A binder for this site on a Vibrio DUF3861 family protein faces two kinds of chemistry at once. The target's helices present greasy methionine, valine and phenylalanine side chains among many lysines and arginines, and covering the nonpolar surface risks cutting those charges off from water.

The target sequence is: MFSLMKKQKHYTVTLTQMTGTDPNTVQTLTFEFEDRECLFKIIEKLKKGDIVEDNEVPRFALGLRLIGPLVMSNRKSSLFAEFVPHFKAFMANVKKRVKKS

The starting design, a 93-residue minibinder, is: MKPVEEMTEEEFKEVARELKGDKIAYAALEAQDKPVYSLDEEFDKVGNSLLNRYLKADKKERKKIEKEMEEFLMQNLTEKEYKELMKIAEEAQ

Structure prediction before any mutation:
Amino acid sequence: MFSLMKKQKHYTVTLTQMTGTDPNTVQTLTFEFEDRECLFKIIEKLKKGDIVEDNEVPRFALGLRLIGPLVMSNRKSSLFAEFVPHFKAFMANVKKRVKKS
Amino acid sequence: MKPVEEMTEEEFKEVARELKGDKIAYAALEAQDKPVYSLDEEFDKVGNSLLNRYLKADKKERKKIEKEMEEFLMQNLTEKEYKELMKIAEEAQ
């Protein structure tokens, strides 16, 4: 039964903090996450929504995919419970803009 | 009754309360909750269509649509997502 279900996509994120021109001060963070959705298709869809500047869309898209599951999985705790209705409304508006395009 | 995709948050919660007695239909509704999880238009379109058909249907037709809903969830979610969603629906009973 479960053998026909969708597979998670695996992502590795590497962030390098650039602190000038000195290579000895470079700091790098690498982490992995899984997501059913293709981040690159999401980026293209979000560009069409005209929500932020095109060069900011990867940042926006990744942020949504990272924080969204956390907000919803913790929706019963007081911090997140208060935020959930606002997050849902925000995402509804994001979806409307993407649909219009 | 208006389409689920046009419902306010309060109307959506009212439908969720009404569906607590049907775990699969409740799970299908939760999967279509307006939050962030998907910009997948086909998932939204098909899922909302199933919910709208279910809400308009009589008891006999609802059993048929419920099977379609379960297949839809299994074919479009990962195993982890499906198990989590079904746990949420079970706890809502």

All structures and binding effects here are a prediction model's plausible guesses, and none has been measured. Each step mutates the incumbent, the best binder so far.

When Lys34Phe/Val36Ala is introduced into the starting design, predicted binding improves. The model cannot place the original binder reliably, but now Phe34, in the binder's second helix, rests on target Met72, and the backbone of loop residue Ala36 hydrogen-bonds to target Arg65. Trading a positive charge for a ring plausibly suits this basic, partly greasy surface, though either mutation could be responsible. Both are kept.

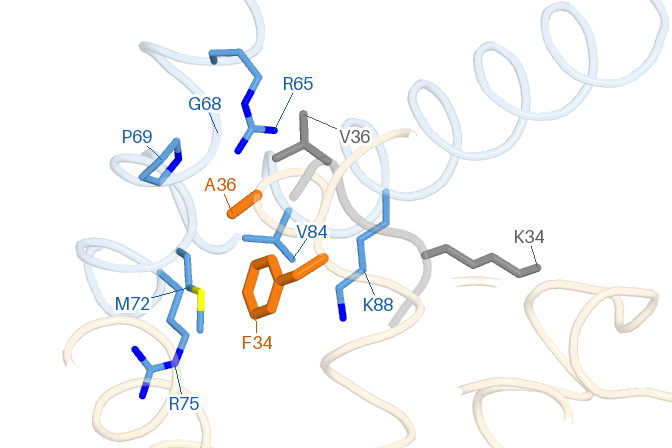
Lys34Phe/Val36Ala near target Arg65 and Met72, with old side chains gray, new ones orange and target residues blue. Only one of the repeated predictions is pictured each time, with dashes for its possible hydrogen bonds; the text goes by what most predictions agree on, which may be fewer bonds.

Following Glu30Ser/Ala36Leu, the modelled complex is about equally stable. Ser30 gives up the second helix's salt bridge to target Lys88, while Leu36 keeps the backbone bond and adds packing against target Gly68 and Met72. Loss and gain may cancel, and the incumbent stays.

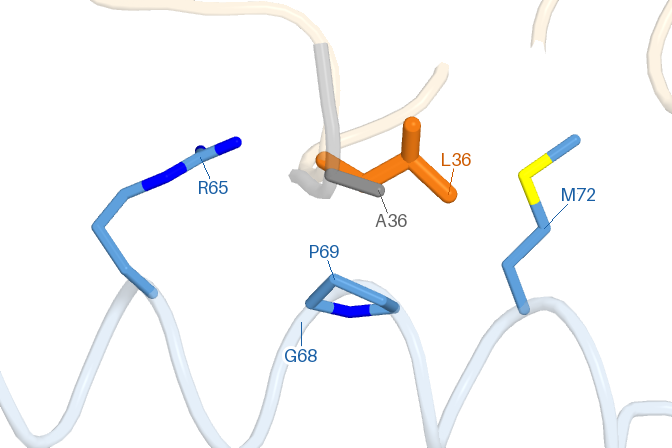
Ala36Leu beside target Arg65, Gly68 and Met72.

According to the structural model, Asp33Tyr/Pro35Phe greatly increases binding. Where Asp33 meets only target Lys88, Tyr33 also reaches Met72 and Arg75. Loop position 35 moves from target Met91 to Arg36, and the binder's first helix engages, with Glu9 touching target Pro85 and forming a salt bridge to Lys88 as binder Glu30 loses its own. Rings can lie against long basic side chains, which may explain the gain. This pair joins the incumbent.

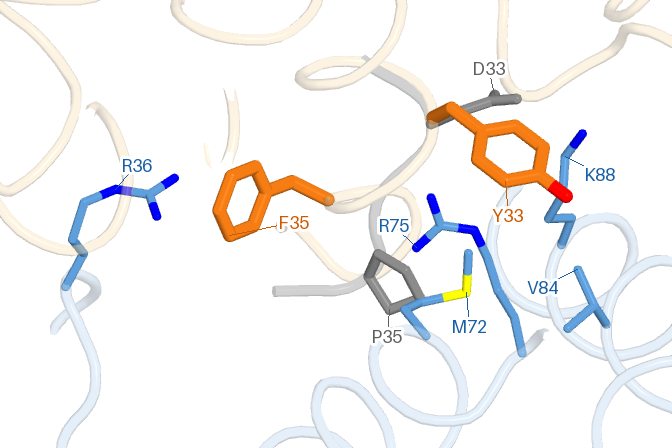
Asp33Tyr/Pro35Phe near target Arg36, Met72, Arg75 and Lys88, with the old binder laid onto the new pose.

With Glu9Tyr/Phe35Asp in the incumbent, predicted binding is much weaker. Tyr9 finds no lasting partner in place of target Pro85 and Lys88. Asp35 swaps packing on target Arg36 for a salt bridge, apparently too little compensation.

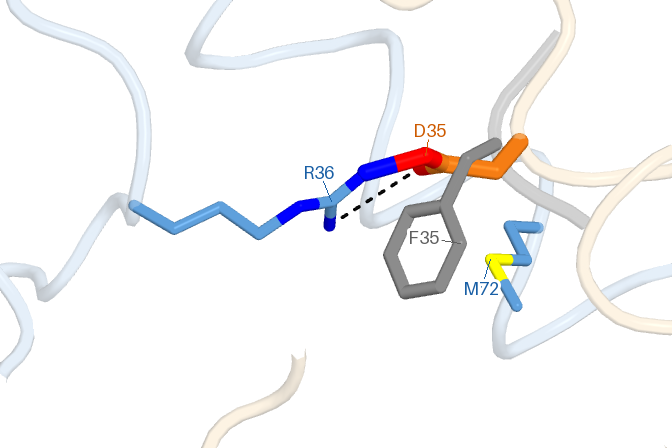
Phe35Asp with target Arg36 and Met72.

After Ser38Asp/Phe43Trp, the computed complex is far less stable. Binder Ser38 hydrogen-bonds to target Glu37; aspartate instead pairs with target Arg36 and Arg65 but brings its charge close to that glutamate, a likely repulsion. In the third helix, Trp43 loses a faint contact with target Arg36.

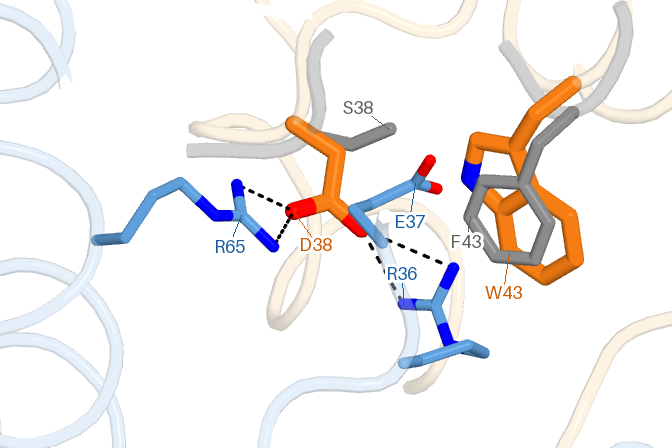
Ser38Asp/Phe43Trp near target Arg36, Glu37 and Arg65.

The model predicts that Glu6Phe/Phe35Trp decreases binding. Position 6 goes from grazing target Lys96 to resting on Ala92, and Trp35 still lies against target Arg36. Binder Met7 and Glu9 both let go of target Lys88, however, which may be the cost.

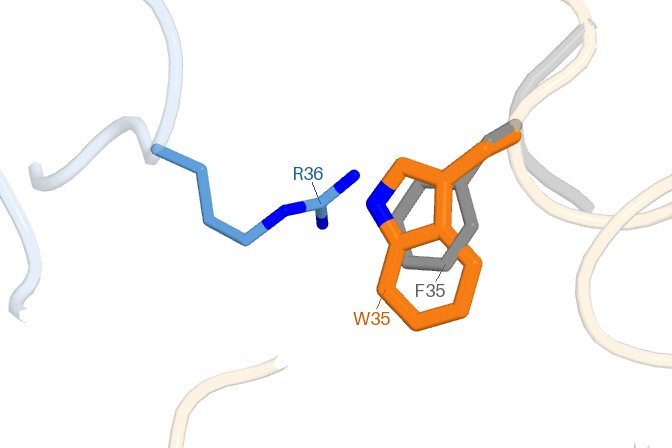
Phe35Trp beside target Arg36.

When Tyr37Phe/Met74Ala is introduced, predicted binding drops sharply. Loop residue Tyr37 nestles among target Arg65, Gly68, Pro69, Met72 and Phe87. Phe37 shifts toward target Lys88 and Met91 and loses its backbone bond to Arg65. Meanwhile Ala74, in the fourth helix, gives up packing on target Met1, so either change could matter.

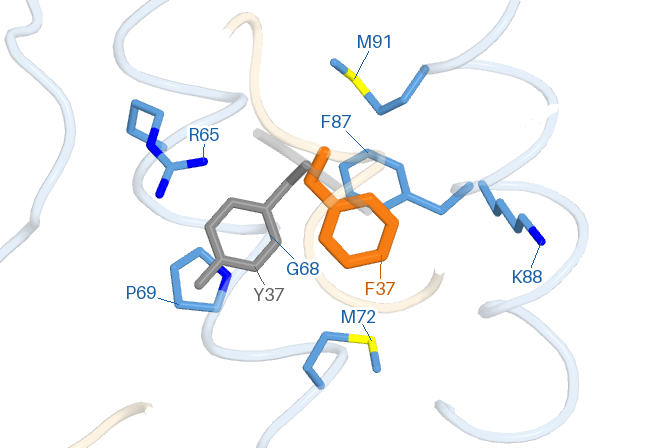
Tyr37Phe among target Arg65, Met72, Phe87 and Met91.

Following Glu9Asp/Phe35Gln, the modelled complex is much less stable. Asp9 still touches target Pro85 but, one carbon shorter, no longer bridges to Lys88. Gln35 replaces ring packing with hydrogen bonds to target Arg36 and Lys95, which seem not to cover the losses.

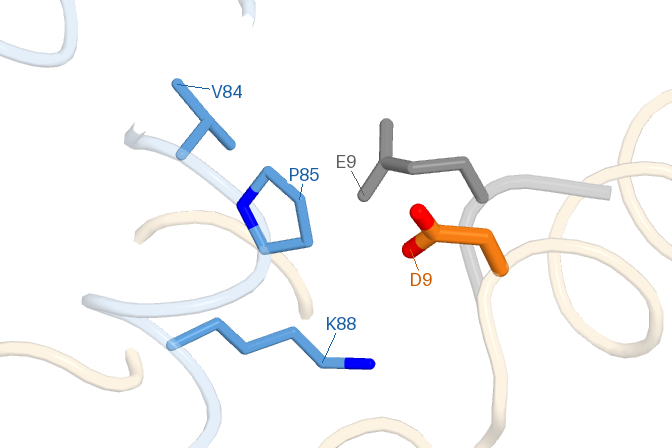
Glu9Asp near target Pro85 and Lys88.

According to the model, Glu6Gln/Asp40His greatly decreases binding. Gln6 loses a marginal contact with target Lys96, and loop position 40 bonds to target Glu37 through its side chain instead of its backbone. These changes look small for the outcome, though binder Met7 and Glu9 also release target Lys88.

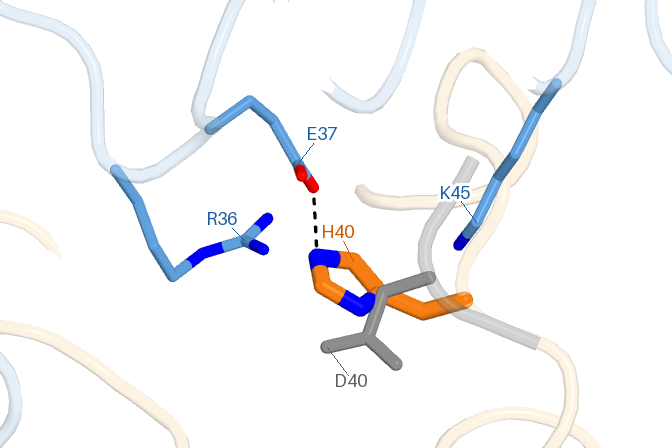
Asp40His with target Arg36, Glu37 and Lys45.

Once Phe35Tyr/Ala36Asp enters the incumbent, binding is expected to be far weaker. Tyr35 moves onto target Met72, holding Arg36 by a backbone bond, and Asp36 adds a salt bridge to target Lys95. The whole pose shifts and binder Met7 and Glu9 lose their contacts, perhaps outweighing the new charge pair.

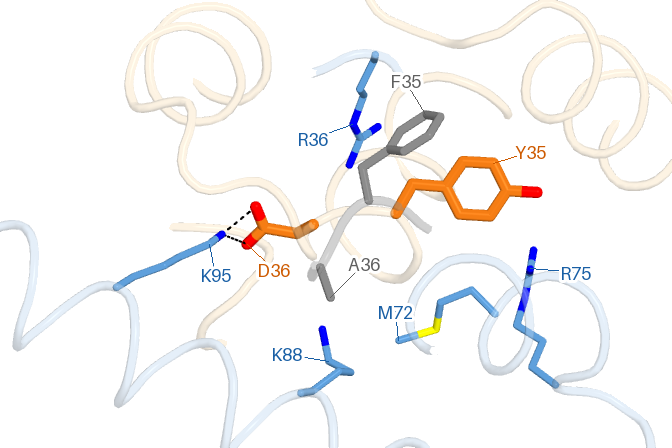
Phe35Tyr/Ala36Asp near target Arg36, Met72 and Lys95.

After Asp44Glu/Leu73Ile, the predicted complex is far less stable. Glu44 keeps the third helix's salt bridge to target Lys95 and adds packing, while position 73 begins to brush target Met5. Nothing local explains the drop, although binder Glu9 and Asp40 lose contacts elsewhere.

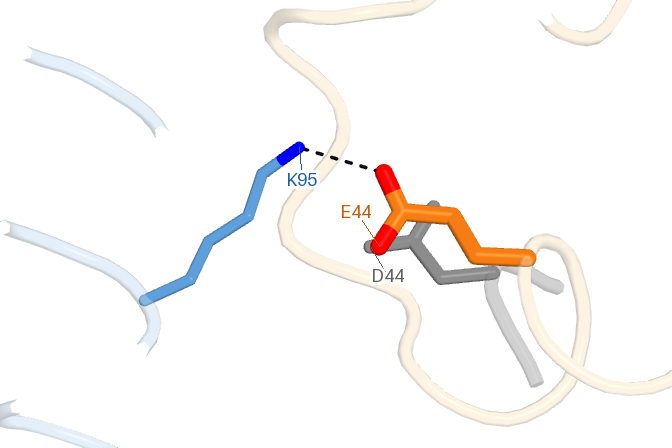
Asp44Glu beside target Lys95.

In the model, Leu77Tyr decreases binding. This loop position keeps its backbone-to-backbone bond with target Lys6, but its neighbour Thr78 stops leaning on that lysine and binder Glu9 disengages. The bulkier ring may subtly reseat the binder.

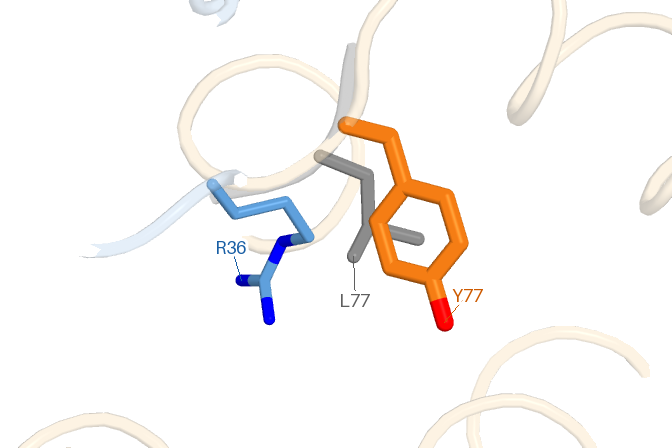
Leu77Tyr near target Arg36.

When Phe34Glu/Ala36Asp is introduced, predicted binding weakens greatly. Glu34 abandons packing on target Met72 and Ser73 for a salt bridge to Arg75. Asp36 pairs with target Lys88 and Lys95, while binder Glu9 loses Lys88. The new acid may simply compete for a lysine that already has a partner.

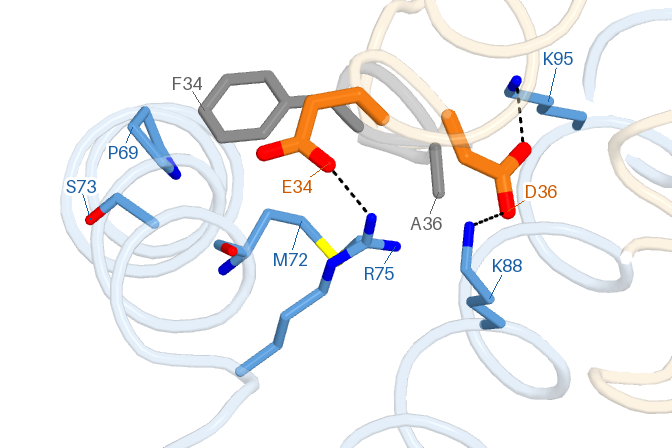
Phe34Glu/Ala36Asp among target Met72, Arg75, Lys88 and Lys95.

Following Glu9Gln/Phe35Met, the computed complex is much less stable. Neutral Gln9 cannot form the salt bridge to target Lys88 and only skims Pro85. Met35 preserves packing on target Arg36 and adds a backbone bond to Lys95. That suggests the lost charge matters, but this step cannot separate it from the lost ring.

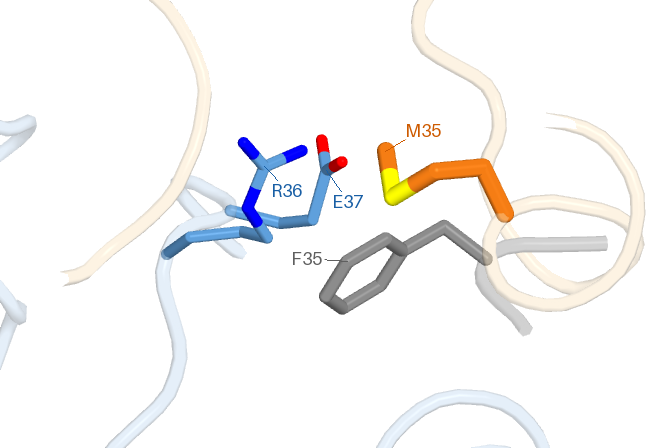
Phe35Met with target Arg36 and Glu37.

According to the model, Phe35Asn/Leu77His sharply decreases binding. Asn35 hydrogen-bonds to target Arg36 instead of lying against it, while His77 retains the backbone bond to target Lys6. A small polar group may be a poor substitute for the ring, though position 77 could contribute too.

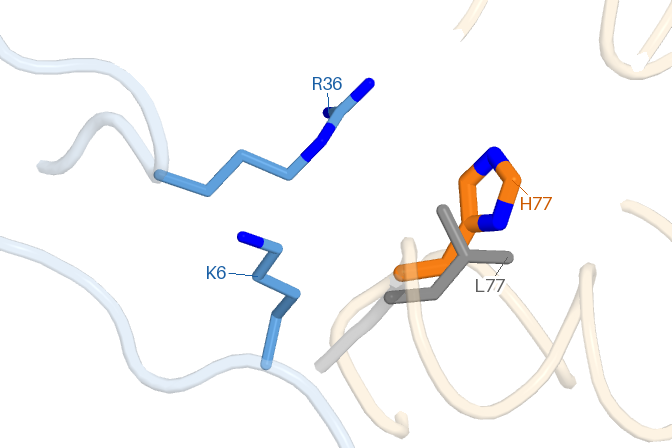
Leu77His near target Lys6 and Arg36.

With Tyr37Phe/Thr78Ser in the incumbent, predicted binding is far weaker. Phe37 stays in its pocket but trades target Met72 for Met91 and loses the backbone bond to Arg65. Binder Thr78 spans target Lys6, Lys7 and Gln8, whereas the smaller serine holds only Gln8. Both losses plausibly count.

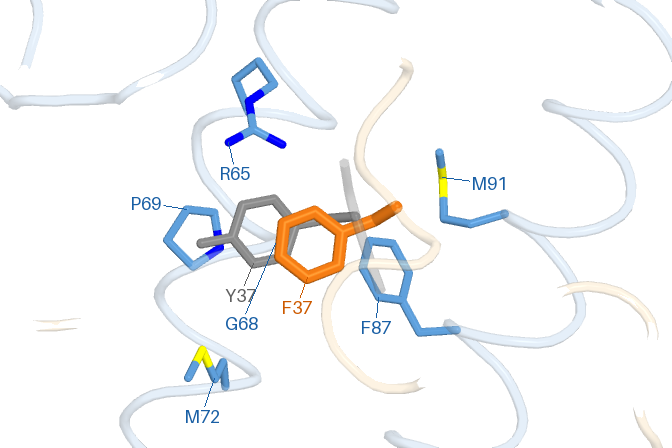
Tyr37Phe with target Arg65, Pro69, Met72 and Met91.

After Tyr37Asn/Asn76Lys, the modelled complex is far less stable. Asn37 bonds to the backbone of target Gly68 but leaves Pro69 and Met72, probably underfilling the pocket. Lys76, in the fourth helix, loses a backbone bond to target Arg36 and brings positive charge near it.

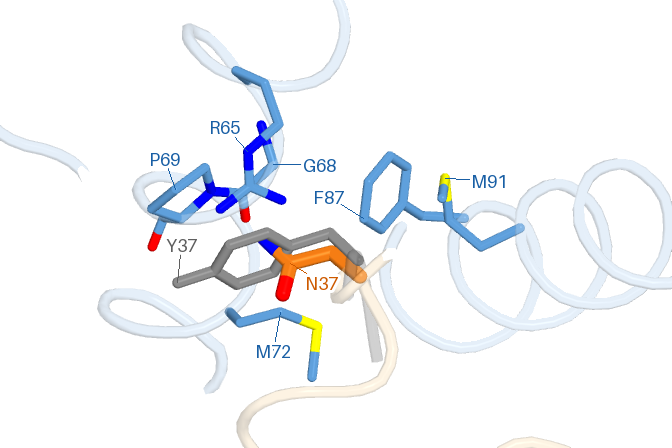
Tyr37Asn among target Gly68, Pro69, Met72 and Phe87.

The model predicts that Leu39Met increases binding. This loop residue keeps its backbone bonds to target Glu37 and Lys45 and its packing on Ile42 and Leu46, and now also reaches target Val94 and Val98. The longer, flexible side chain appears to fill the nonpolar hollow more fully. The mutation is carried forward.

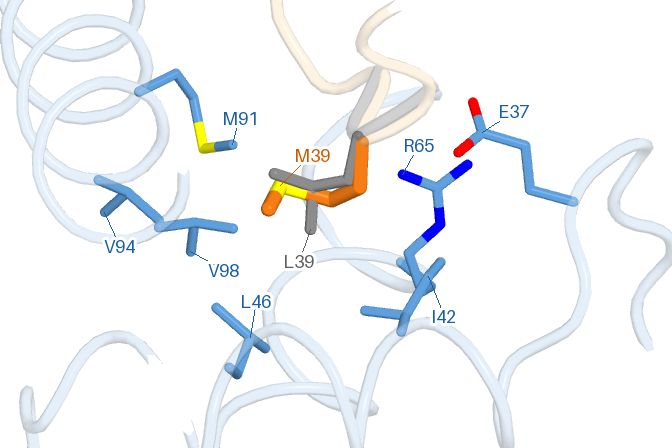
Leu39Met among target Ile42, Leu46, Val94 and Val98.

When Tyr37Phe alone is introduced into this incumbent, predicted binding falls steeply. The backbone bond to target Arg65 survives, but the ring leaves target Arg65 and Pro69 for Val71 and Lys88, and binder Glu6 and Glu9 lose their salt bridges. Only a hydroxyl has been removed. It has no evident hydrogen-bond partner on the target, so it may act by positioning the ring.

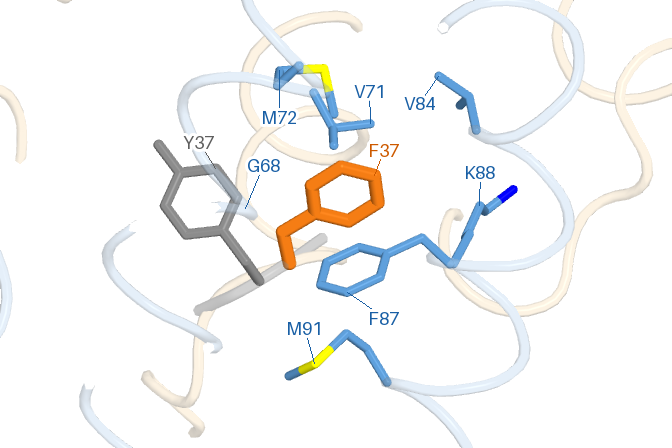
Tyr37Phe near target Val71, Met72, Phe87 and Lys88.

The best design overall carries Asp33Tyr/Lys34Phe/Pro35Phe/Val36Ala/Leu39Met. It has a confidently modelled interface and is predicted to bind far better than the start.

Its sequence is: MKPVEEMTEEEFKEVARELKGDKIAYAALEAQYFFAYSMDEEFDKVGNSLLNRYLKADKKERKKIEKEMEEFLMQNLTEKEYKELMKIAEEAQ

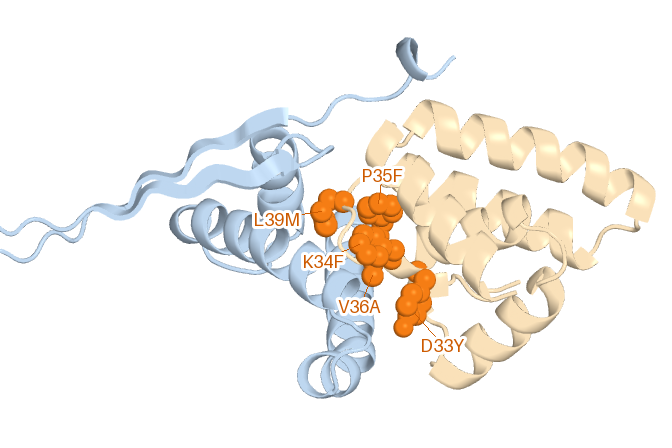
The final complex, with the target pale blue, the binder pale orange and side chains that differ from the start as orange spheres.

The predictions favor an interface built around binder positions 33 to 40. They favor rings at 33 and 34 over target Met72, phenylalanine at 35 against target Arg36, and alanine or leucine at 36, although these preferences come from paired mutations. Single mutations give firmer support for tyrosine at 37, beside target Pro69 and Phe87, for methionine at 39, reaching target Val94 and Val98, and for leucine over tyrosine at 77. Around this core, the best design keeps a neutral serine at 38 next to target Glu37, Met74 and Thr78 against the target's N-terminal stretch, and glutamate at 9 paired with target Lys88, a bridge missing from most variants predicted to bind worse.

The predictions argue against trading packed rings for acids or small polar groups, even where the target's positive charges offer new salt bridges. They also warn against assuming that a conservative swap is harmless, above all at binder Tyr37.